# Substitutions in a minibinder designed against DicA

The target was the transcriptional repressor DicA from Eubacteriales, possibly a single domain of it.

Target sequence: MEFDYKGIGSRLQKRRKELGYTQEYVSEQTGITPFYISKMENGHVRFSLDMLITLTNCLKMDLGTALFGQRLIRDNTPASDFLFFYERASKKQRQILDNLVELIKTI

Starting binder sequence: SDEEETAENNALWARQRERARELRRLSEALDDPGEADELLMQLLAGAYEFFFDLMFGSRRQRARARERMRRLLREQEPKVERLRRRAAA

Structure prediction before any mutation:
Amino acid sequence: MEFDYKGIGSRLQKRRKELGYTQEYVSEQTGITPFYISKMENGHVRFSLDMLITLTNCLKMDLGTALFGQRLIRDNTPASDFLFFYERASKKQRQILDNLVELIKTI
Amino acid sequence: SDEEETAENNALWARQRERARELRRLSEALDDPGEADELLMQLLAGAYEFFFDLMFGSRRQRARARERMRRLLREQEPKVERLRRRAAA
Repeated sequence: MEFDYKGIGSRLQKRRKELGYTQEYVSEQTGITPFYISKMENGHVRFSLDMLITLTNCLKMDLGTALFGQRLIRDNTPASDFLFFYERASKKQRQILDNLVELIKTI
Repeated sequence: SDEEETAENNALWARQRERARELRRLSEALDDPGEADELLMQLLAGAYEFFFDLMFGSRRQRARARERMRRLLREQEPKVERLRRRAAA
């Protein structure tokens, strides 16, 4: 299974343009140079997970959407509403979500 | 049974966490961490897919998701071993 840097980069660029953000603005918010952001968006660099998380947070973008083009949460609520989802979830659903959160914290 | 499924799911989550810890360690230890970082992102993408199917999938979809995760972890192992040897050199 090959990792799809180009597909991820394309989704990042699309989201940046939807927000009306320039690469320079994103650079100022993230500390990533505009040149490196351009390489990430075109899939010309094997960017780190830390860089991906930083960029998706700046772009107000669910990490699952960035990684494989599908929302992690099915409604239009941003990923930042995990607490709202968690409070309404069944015990089994909370356990599944807790496992994902623990994995993300390990990475 | 539900208890057996939960145990299988939890075992796979634990394997994912263990793999992530090792890949993070390798990423920090290697002069060129690119492959370790790629494997971390591959694992994370797989973990989101696994989460989605466990949360919203049918019993059959959840079973396929477990097999997919097992395959991902198995296929990563030779690459992780190669990286482990490079870090020890």

All structures and effects described here came from computational prediction, not from measurement.

1. The first design changed leucine 44 to methionine, alanine 45 to phenylalanine and phenylalanine 56 to proline, all in the binder's second helix. Predicted binding favored the parent, meaning the best design so far, here the starting sequence. In the parent, Leu44 lay against the target's Leu49, Leu67 and Ile107, and Ala45 against Leu67, while Phe56 had no consistent partner. The variant could not be placed reliably. Crowding near Leu67 or distortion of the helix by proline may have contributed.

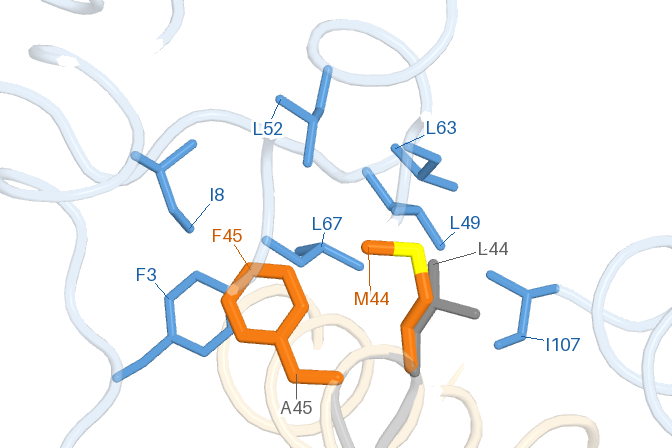
Leucine 44 to methionine and alanine 45 to phenylalanine, overlaid on the parent's pose near target Leu49, Leu67 and Ile107, with old side chains gray, new ones orange and target residues blue. The close-ups each come from a single predicted structure, whose polar contacts are dashed; the text counts only contacts that most of the models share.

2. Applied to the parent, glutamine 42 to tryptophan favored predicted binding. Gln42, in the second helix, had touched only the target's Phe3, whereas tryptophan also reached Met1. Its broad ring probably covered more of the nonpolar surface of the target's N-terminal loop. This design became the parent.

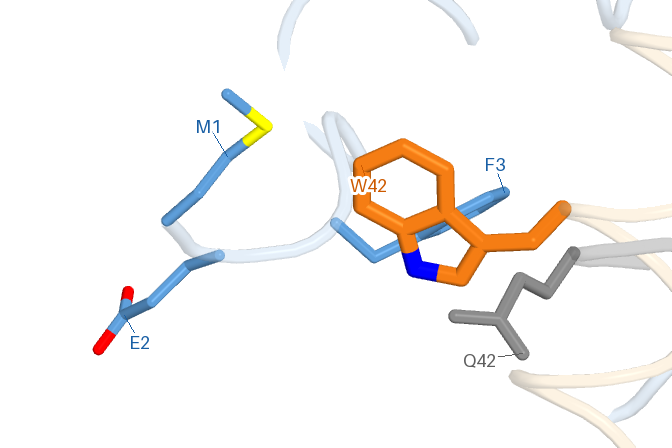
Glutamine 42 to tryptophan beside target Met1, Glu2 and Phe3.

3. Tryptophan 42 to valine and phenylalanine 56 to histidine together appeared highly favorable to modelled binding. Valine kept the target's Phe3 but gave up Met1. Where Phe56 had found no consistent partner, histidine hydrogen-bonded to the backbone of the target's Leu72 and Arg74 and rested against Ile73 and Arg74. The binder's Phe51 also gained Ile73. A polar ring suited to exposed loop backbone was the likelier explanation, although neither substitution was tested alone. Both were carried forward.

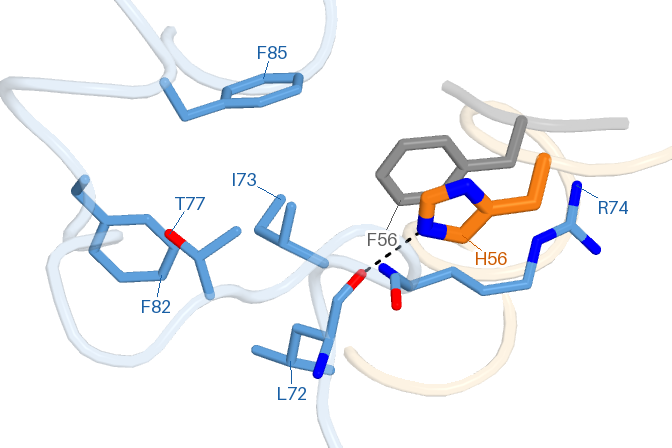
Phenylalanine 56 to histidine beside target Leu72, Ile73 and Arg74.

4. A design with valine 42 to tryptophan and alanine 47 to glycine was compared with the new parent, and its predicted binding was much worse. Tryptophan extended the contact from the target's Phe3 to Met1 and Glu2, and position 47 only grazed Leu100 and Leu103 in either form. The binder's Leu40, Leu44 and Tyr48 lost the target's Leu49, Leu103 and Phe68, respectively, despite some gains along the first helix. Glycine may have loosened the second helix, but its effect was not isolated.

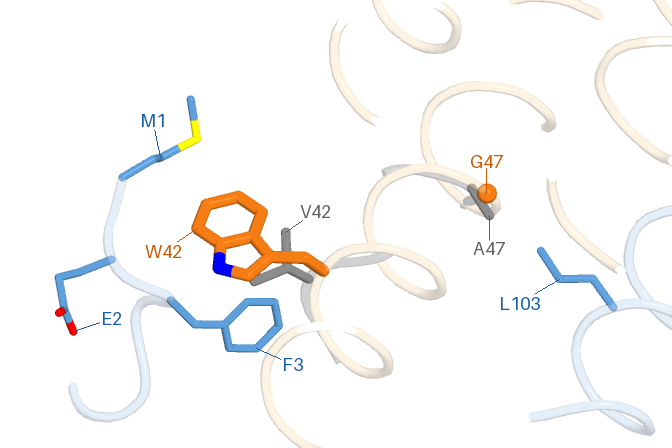
Valine 42 to tryptophan and alanine 47 to glycine, with target Met1, Glu2, Phe3 and Leu103.

5. Glutamate 49 to glutamine tied with the parent in predicted binding. Both side chains lay against the target's Phe68, suggesting that this second-helix position did not need a charge. The binder's Tyr48 gained a hydrogen bond to the backbone of the target's Gly64, without evident benefit. The parent was retained.

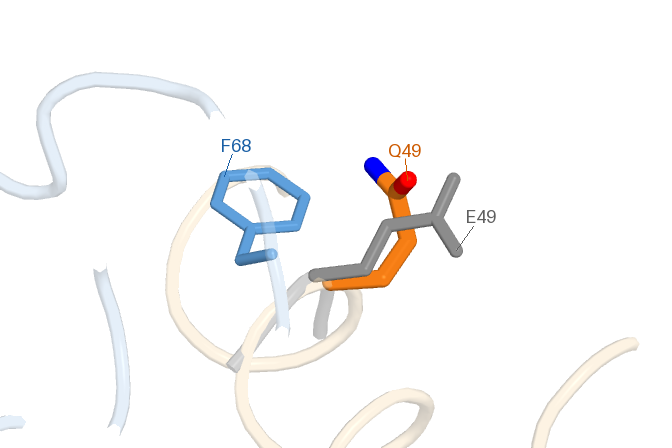
Glutamate 49 to glutamine beside target Phe68.

6. Introduced together, methionine 41 to leucine, tyrosine 48 to histidine and histidine 56 to phenylalanine strongly disfavored predicted binding. Leu41 kept the target's Phe3 and Leu49 but lost Tyr5, Phe47 and Ser48. Tyr48 had occupied a hydrophobic pocket formed by the target's Leu63, Gly64, Leu67, Phe68, Leu72, Leu100 and Ile104, of which the smaller, more polar histidine reached only Phe68 and Leu72. Phenylalanine could not replace the hydrogen bonds of His56. Any of these losses could have mattered.

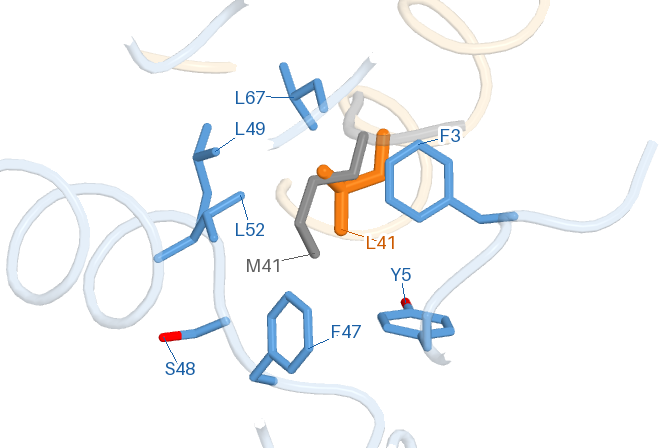
Methionine 41 to leucine near target Phe3, Tyr5, Phe47, Ser48 and Leu49.

7. It seemed that tyrosine 48 to phenylalanine, phenylalanine 52 to asparagine and histidine 56 to tryptophan were jointly very unfavorable to modelled binding. Phe48 stayed in the pocket but lost the target's Leu63, Leu67 and Ile104. Phe52 had covered the target's Phe68 and Leu72, whereas asparagine merely brushed Gln70. Trp56 met the target's Phe85 in place of the loop backbone. Reduced nonpolar burial and lost hydrogen bonds were both plausible causes.

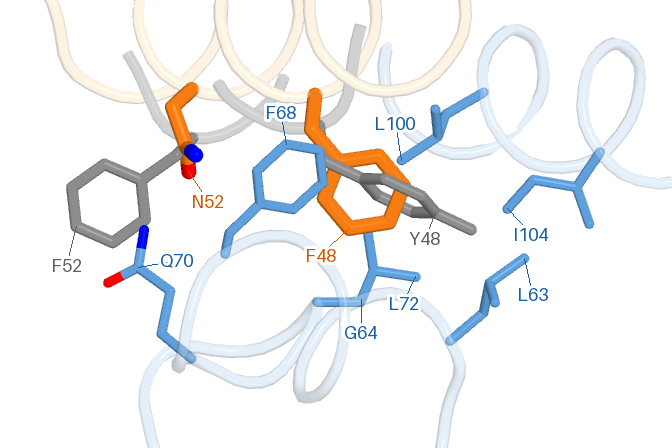
Tyrosine 48 to phenylalanine and phenylalanine 52 to asparagine near target Gly64, Phe68, Gln70, Leu72 and Leu100.

8. When aspartate 37 to tryptophan was assessed against the parent, its predicted binding was far poorer. Asp37, early in the second helix, had scarcely reached the target's Ser48, and tryptophan settled against it. The binder's Ala45 gained the target's Phe3 and Phe68, but its Glu38 lost Phe3 and Tyr5, and its Leu44 lost Leu103. Replacing the small acidic residue apparently shifted the helix, so that an added local contact came at a cost elsewhere.

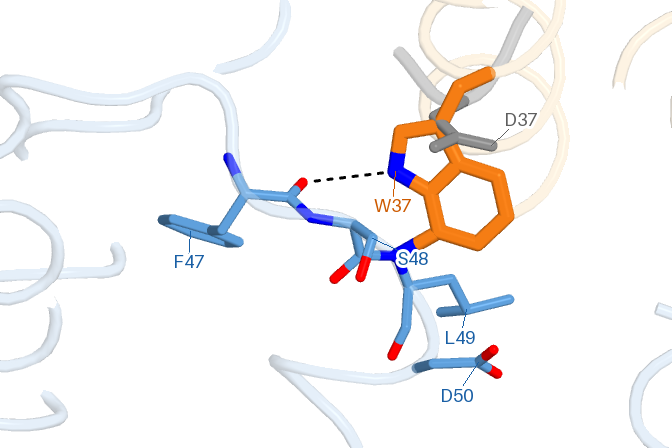
Aspartate 37 to tryptophan near target Phe47, Ser48, Leu49 and Asp50.

9. Methionine 41 to valine, leucine 44 to tyrosine and leucine 72 to alanine, set against the parent, left the parent with a large predicted advantage. No dependable binding arrangement emerged. Valine may have been too short to span the target's Phe3, Tyr5 and Leu49 as Met41 had, and tyrosine too large for the site of Leu44 among Leu49, Leu67, Leu103 and Ile107. The binder's own Leu72, in the third helix, had no consistent target contact but may have supported the fold.

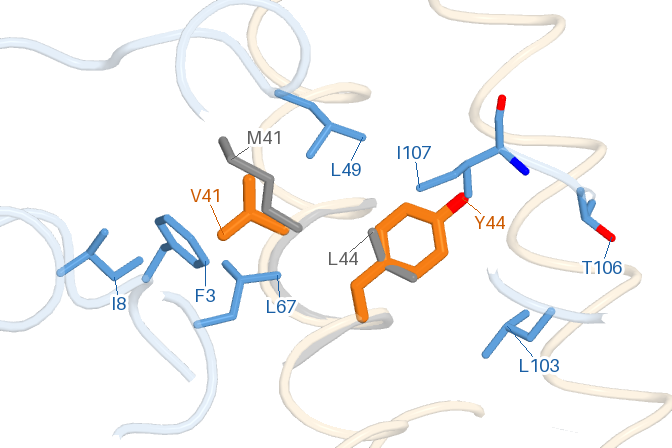
Leucine 44 to tyrosine and methionine 41 to valine, overlaid on the parent's pose near target Phe3, Leu49, Leu67 and Ile107.

10. Applied to the parent, aspartate 37 to serine, glutamate 49 to leucine and lysine 79 to serine greatly weakened predicted binding. Ser37 lost the marginal contact with the target's Ser48, and Leu49 left the target's Phe68 and only skimmed Met1. Position 79, in the third helix, had no regular partner in either form. The binder's Arg24 lost its salt bridge to the target's Asp50, and its Glu38 lost Phe3 and Tyr5. The contacts did not identify the substitution responsible.

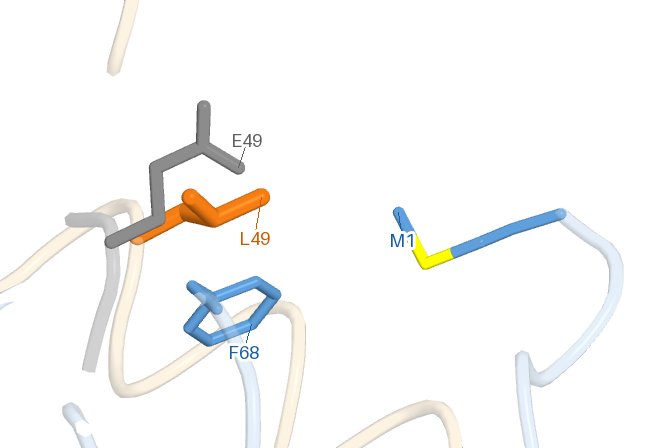
Glutamate 49 to leucine with target Met1 and Phe68.

11. Tyrosine 48 to serine with methionine 55 to threonine appeared highly unfavorable to predicted binding. The complex could no longer be modelled with confidence. Tyr48 had filled the target's hydrophobic pocket, and Met55, late in the second helix, had lain against the target's Phe85, Gln93 and Ile96. Short polar side chains presumably left both sites underfilled.

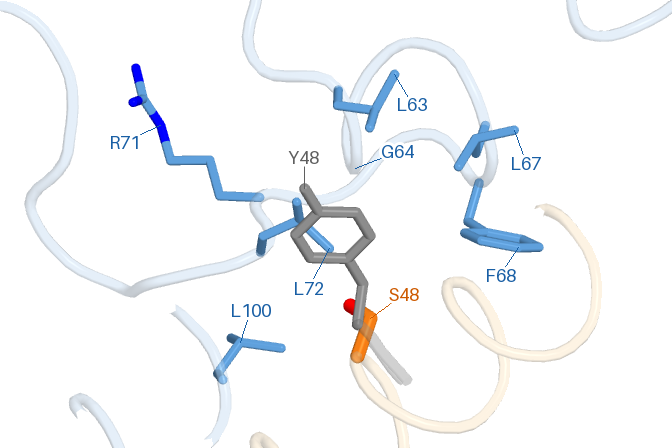
Tyrosine 48 to serine among target Leu63, Gly64, Leu67, Phe68, Leu72 and Leu100.

12. The glutamate 38 to leucine design was compared with the parent, and its computed binding was much worse. Leucine preserved contact with the target's Phe3 and Tyr5 but could not form the salt bridge to Arg46. The binder's Leu40 and Leu44 also lost the target's Leu49 and Leu103, respectively. Nonpolar contact alone therefore seemed insufficient at this second-helix position.

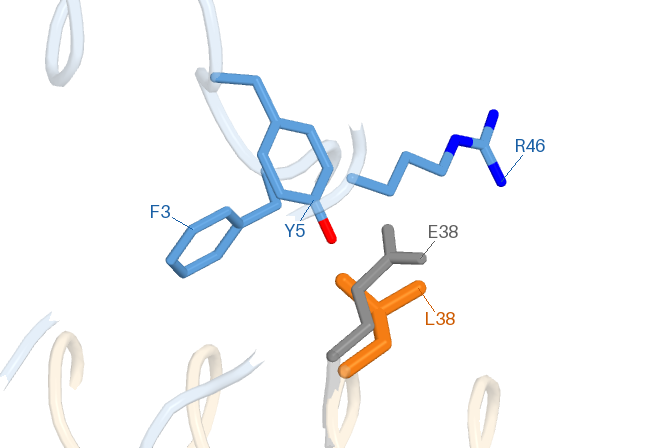
Glutamate 38 to leucine beside target Phe3, Tyr5 and Arg46.

13. With methionine 41 to leucine and glutamate 75 to valine, the predicted advantage lay heavily with the parent. Leu41 again lost the target's Tyr5 and Phe47, and Val75, in the third helix, gave up a faint contact with Met1. The salt bridge from the binder's Arg24 to the target's Asp50 also disappeared. Branched leucine may have lacked the reach of methionine, though an effect of Val75 could not be excluded.

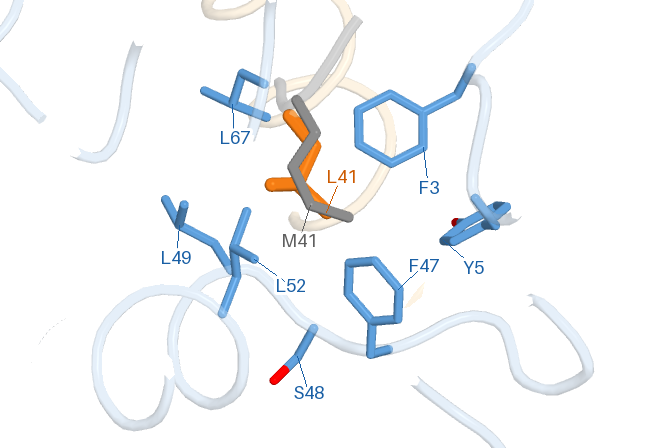
Methionine 41 to leucine with target Phe3, Tyr5, Phe47, Ser48 and Leu49.

14. Combining valine 42 to tryptophan, alanine 45 to valine and glutamate 49 to glutamine strongly favored predicted binding. Trp42 covered the target's Met1, Glu2 and Phe3. Ala45 had only grazed the target's Leu67 and Phe68, whereas valine fitted against Phe3 and Leu67, plausibly filling a small hydrophobic gap. Gln49 stayed on Phe68, and the binder's Tyr48 hydrogen-bonded to the Gly64 backbone, as in design 5. Because Gln49 alone had been neutral, the gain probably involved Trp42, Val45 or both. This design became the parent.

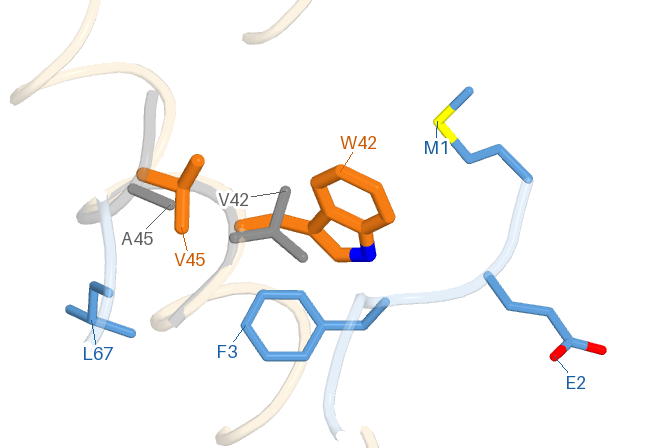
Valine 42 to tryptophan and alanine 45 to valine with target Met1, Glu2, Phe3 and Leu67.

15. Placed in this parent, arginine 21 to threonine and glutamate 38 to valine seemed very unfavorable to modelled binding. Arg21, in the first helix, had rested on the target's Thr106, which threonine hardly reached. Glu38 had contacted the target's Phe3 and hydrogen-bonded to Tyr5, whereas valine only brushed Tyr5 and Arg46. This agreed with design 12 in suggesting a need for a polar group at position 38, although Thr21 may have contributed.

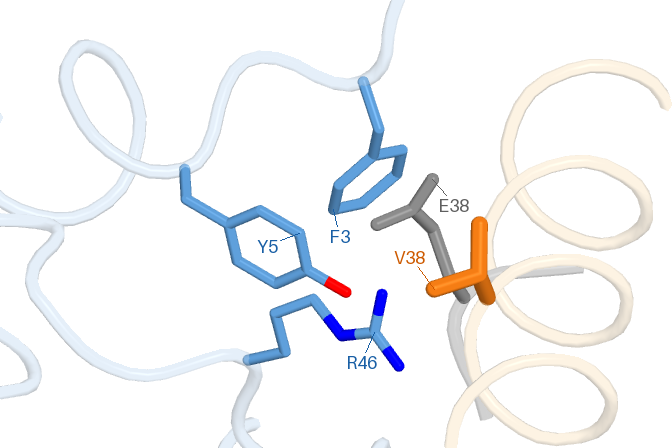
Glutamate 38 to valine beside target Phe3, Tyr5 and Arg46.

16. A design with tryptophan 13 to leucine, tryptophan 42 to leucine and phenylalanine 52 to histidine was judged far worse than the parent in predicted binding. It yielded no reliable placement. In the parent, Trp13 of the first helix had covered the target's Asn99 and Leu100, Trp42 its N-terminal loop, and Phe52 its Phe68 and Leu72. Making all these side chains smaller or more polar probably removed too much hydrophobic surface.

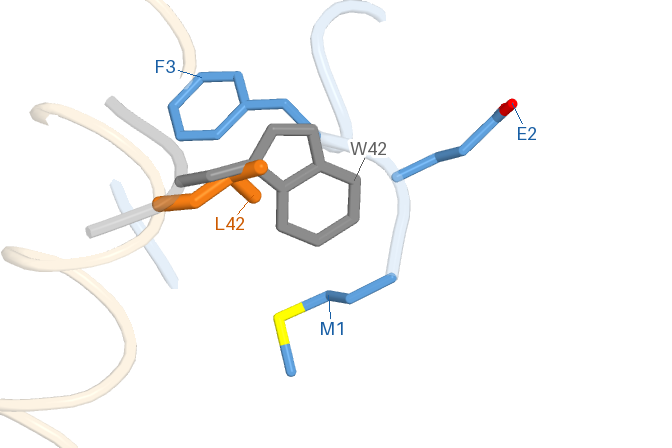
Tryptophan 42 to leucine beside target Met1, Glu2 and Phe3.

The best design overall was design 14, predicted to bind far better than the start and with a confidently modelled interface. Relative to the starting sequence, it carried glutamine 42 to tryptophan, alanine 45 to valine, glutamate 49 to glutamine and phenylalanine 56 to histidine.

Final binder sequence: SDEEETAENNALWARQRERARELRRLSEALDDPGEADELLMWLLVGAYQFFFDLMHGSRRQRARARERMRRLLREQEPKVERLRRRAAA

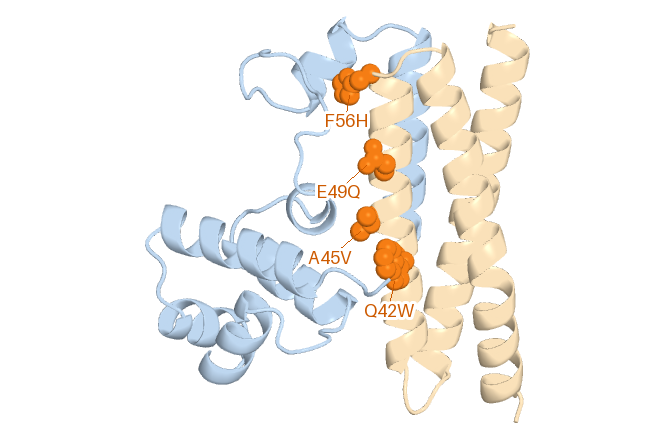
The final complex, with the target pale blue, the binder pale orange and the side chains that differ from the start as orange spheres.

The predictions favored a binder whose second helix presented a continuous hydrophobic face. Its center was Tyr48, in the pocket around the target's Leu67, Phe68, Leu72 and Leu100, supported by flexible Met41, aliphatic Leu44, aromatic Phe51 and Phe52, and Met55. Tryptophan at 42 suited the target's N-terminal loop, with a modest valine at 45 beside Phe3 and Leu67. Polar groups were favored at the ends of this face: Glu38 near the target's Tyr5 and Arg46, and His56 against the backbone of Leu72 and Arg74. Position 49 accepted glutamate or glutamine. The first helix added Trp13, Arg17 and Arg21 along the target's C-terminal helix, and Arg24 opposite Asp50.

The clearest substitutions to avoid, each predicted to be harmful on its own, were tryptophan at 37 and leucine at 38. Designs that replaced Met41, Leu44, Tyr48 or Phe52, or put glycine or proline in the second helix, were also disfavored, although those changes were tested only in combinations.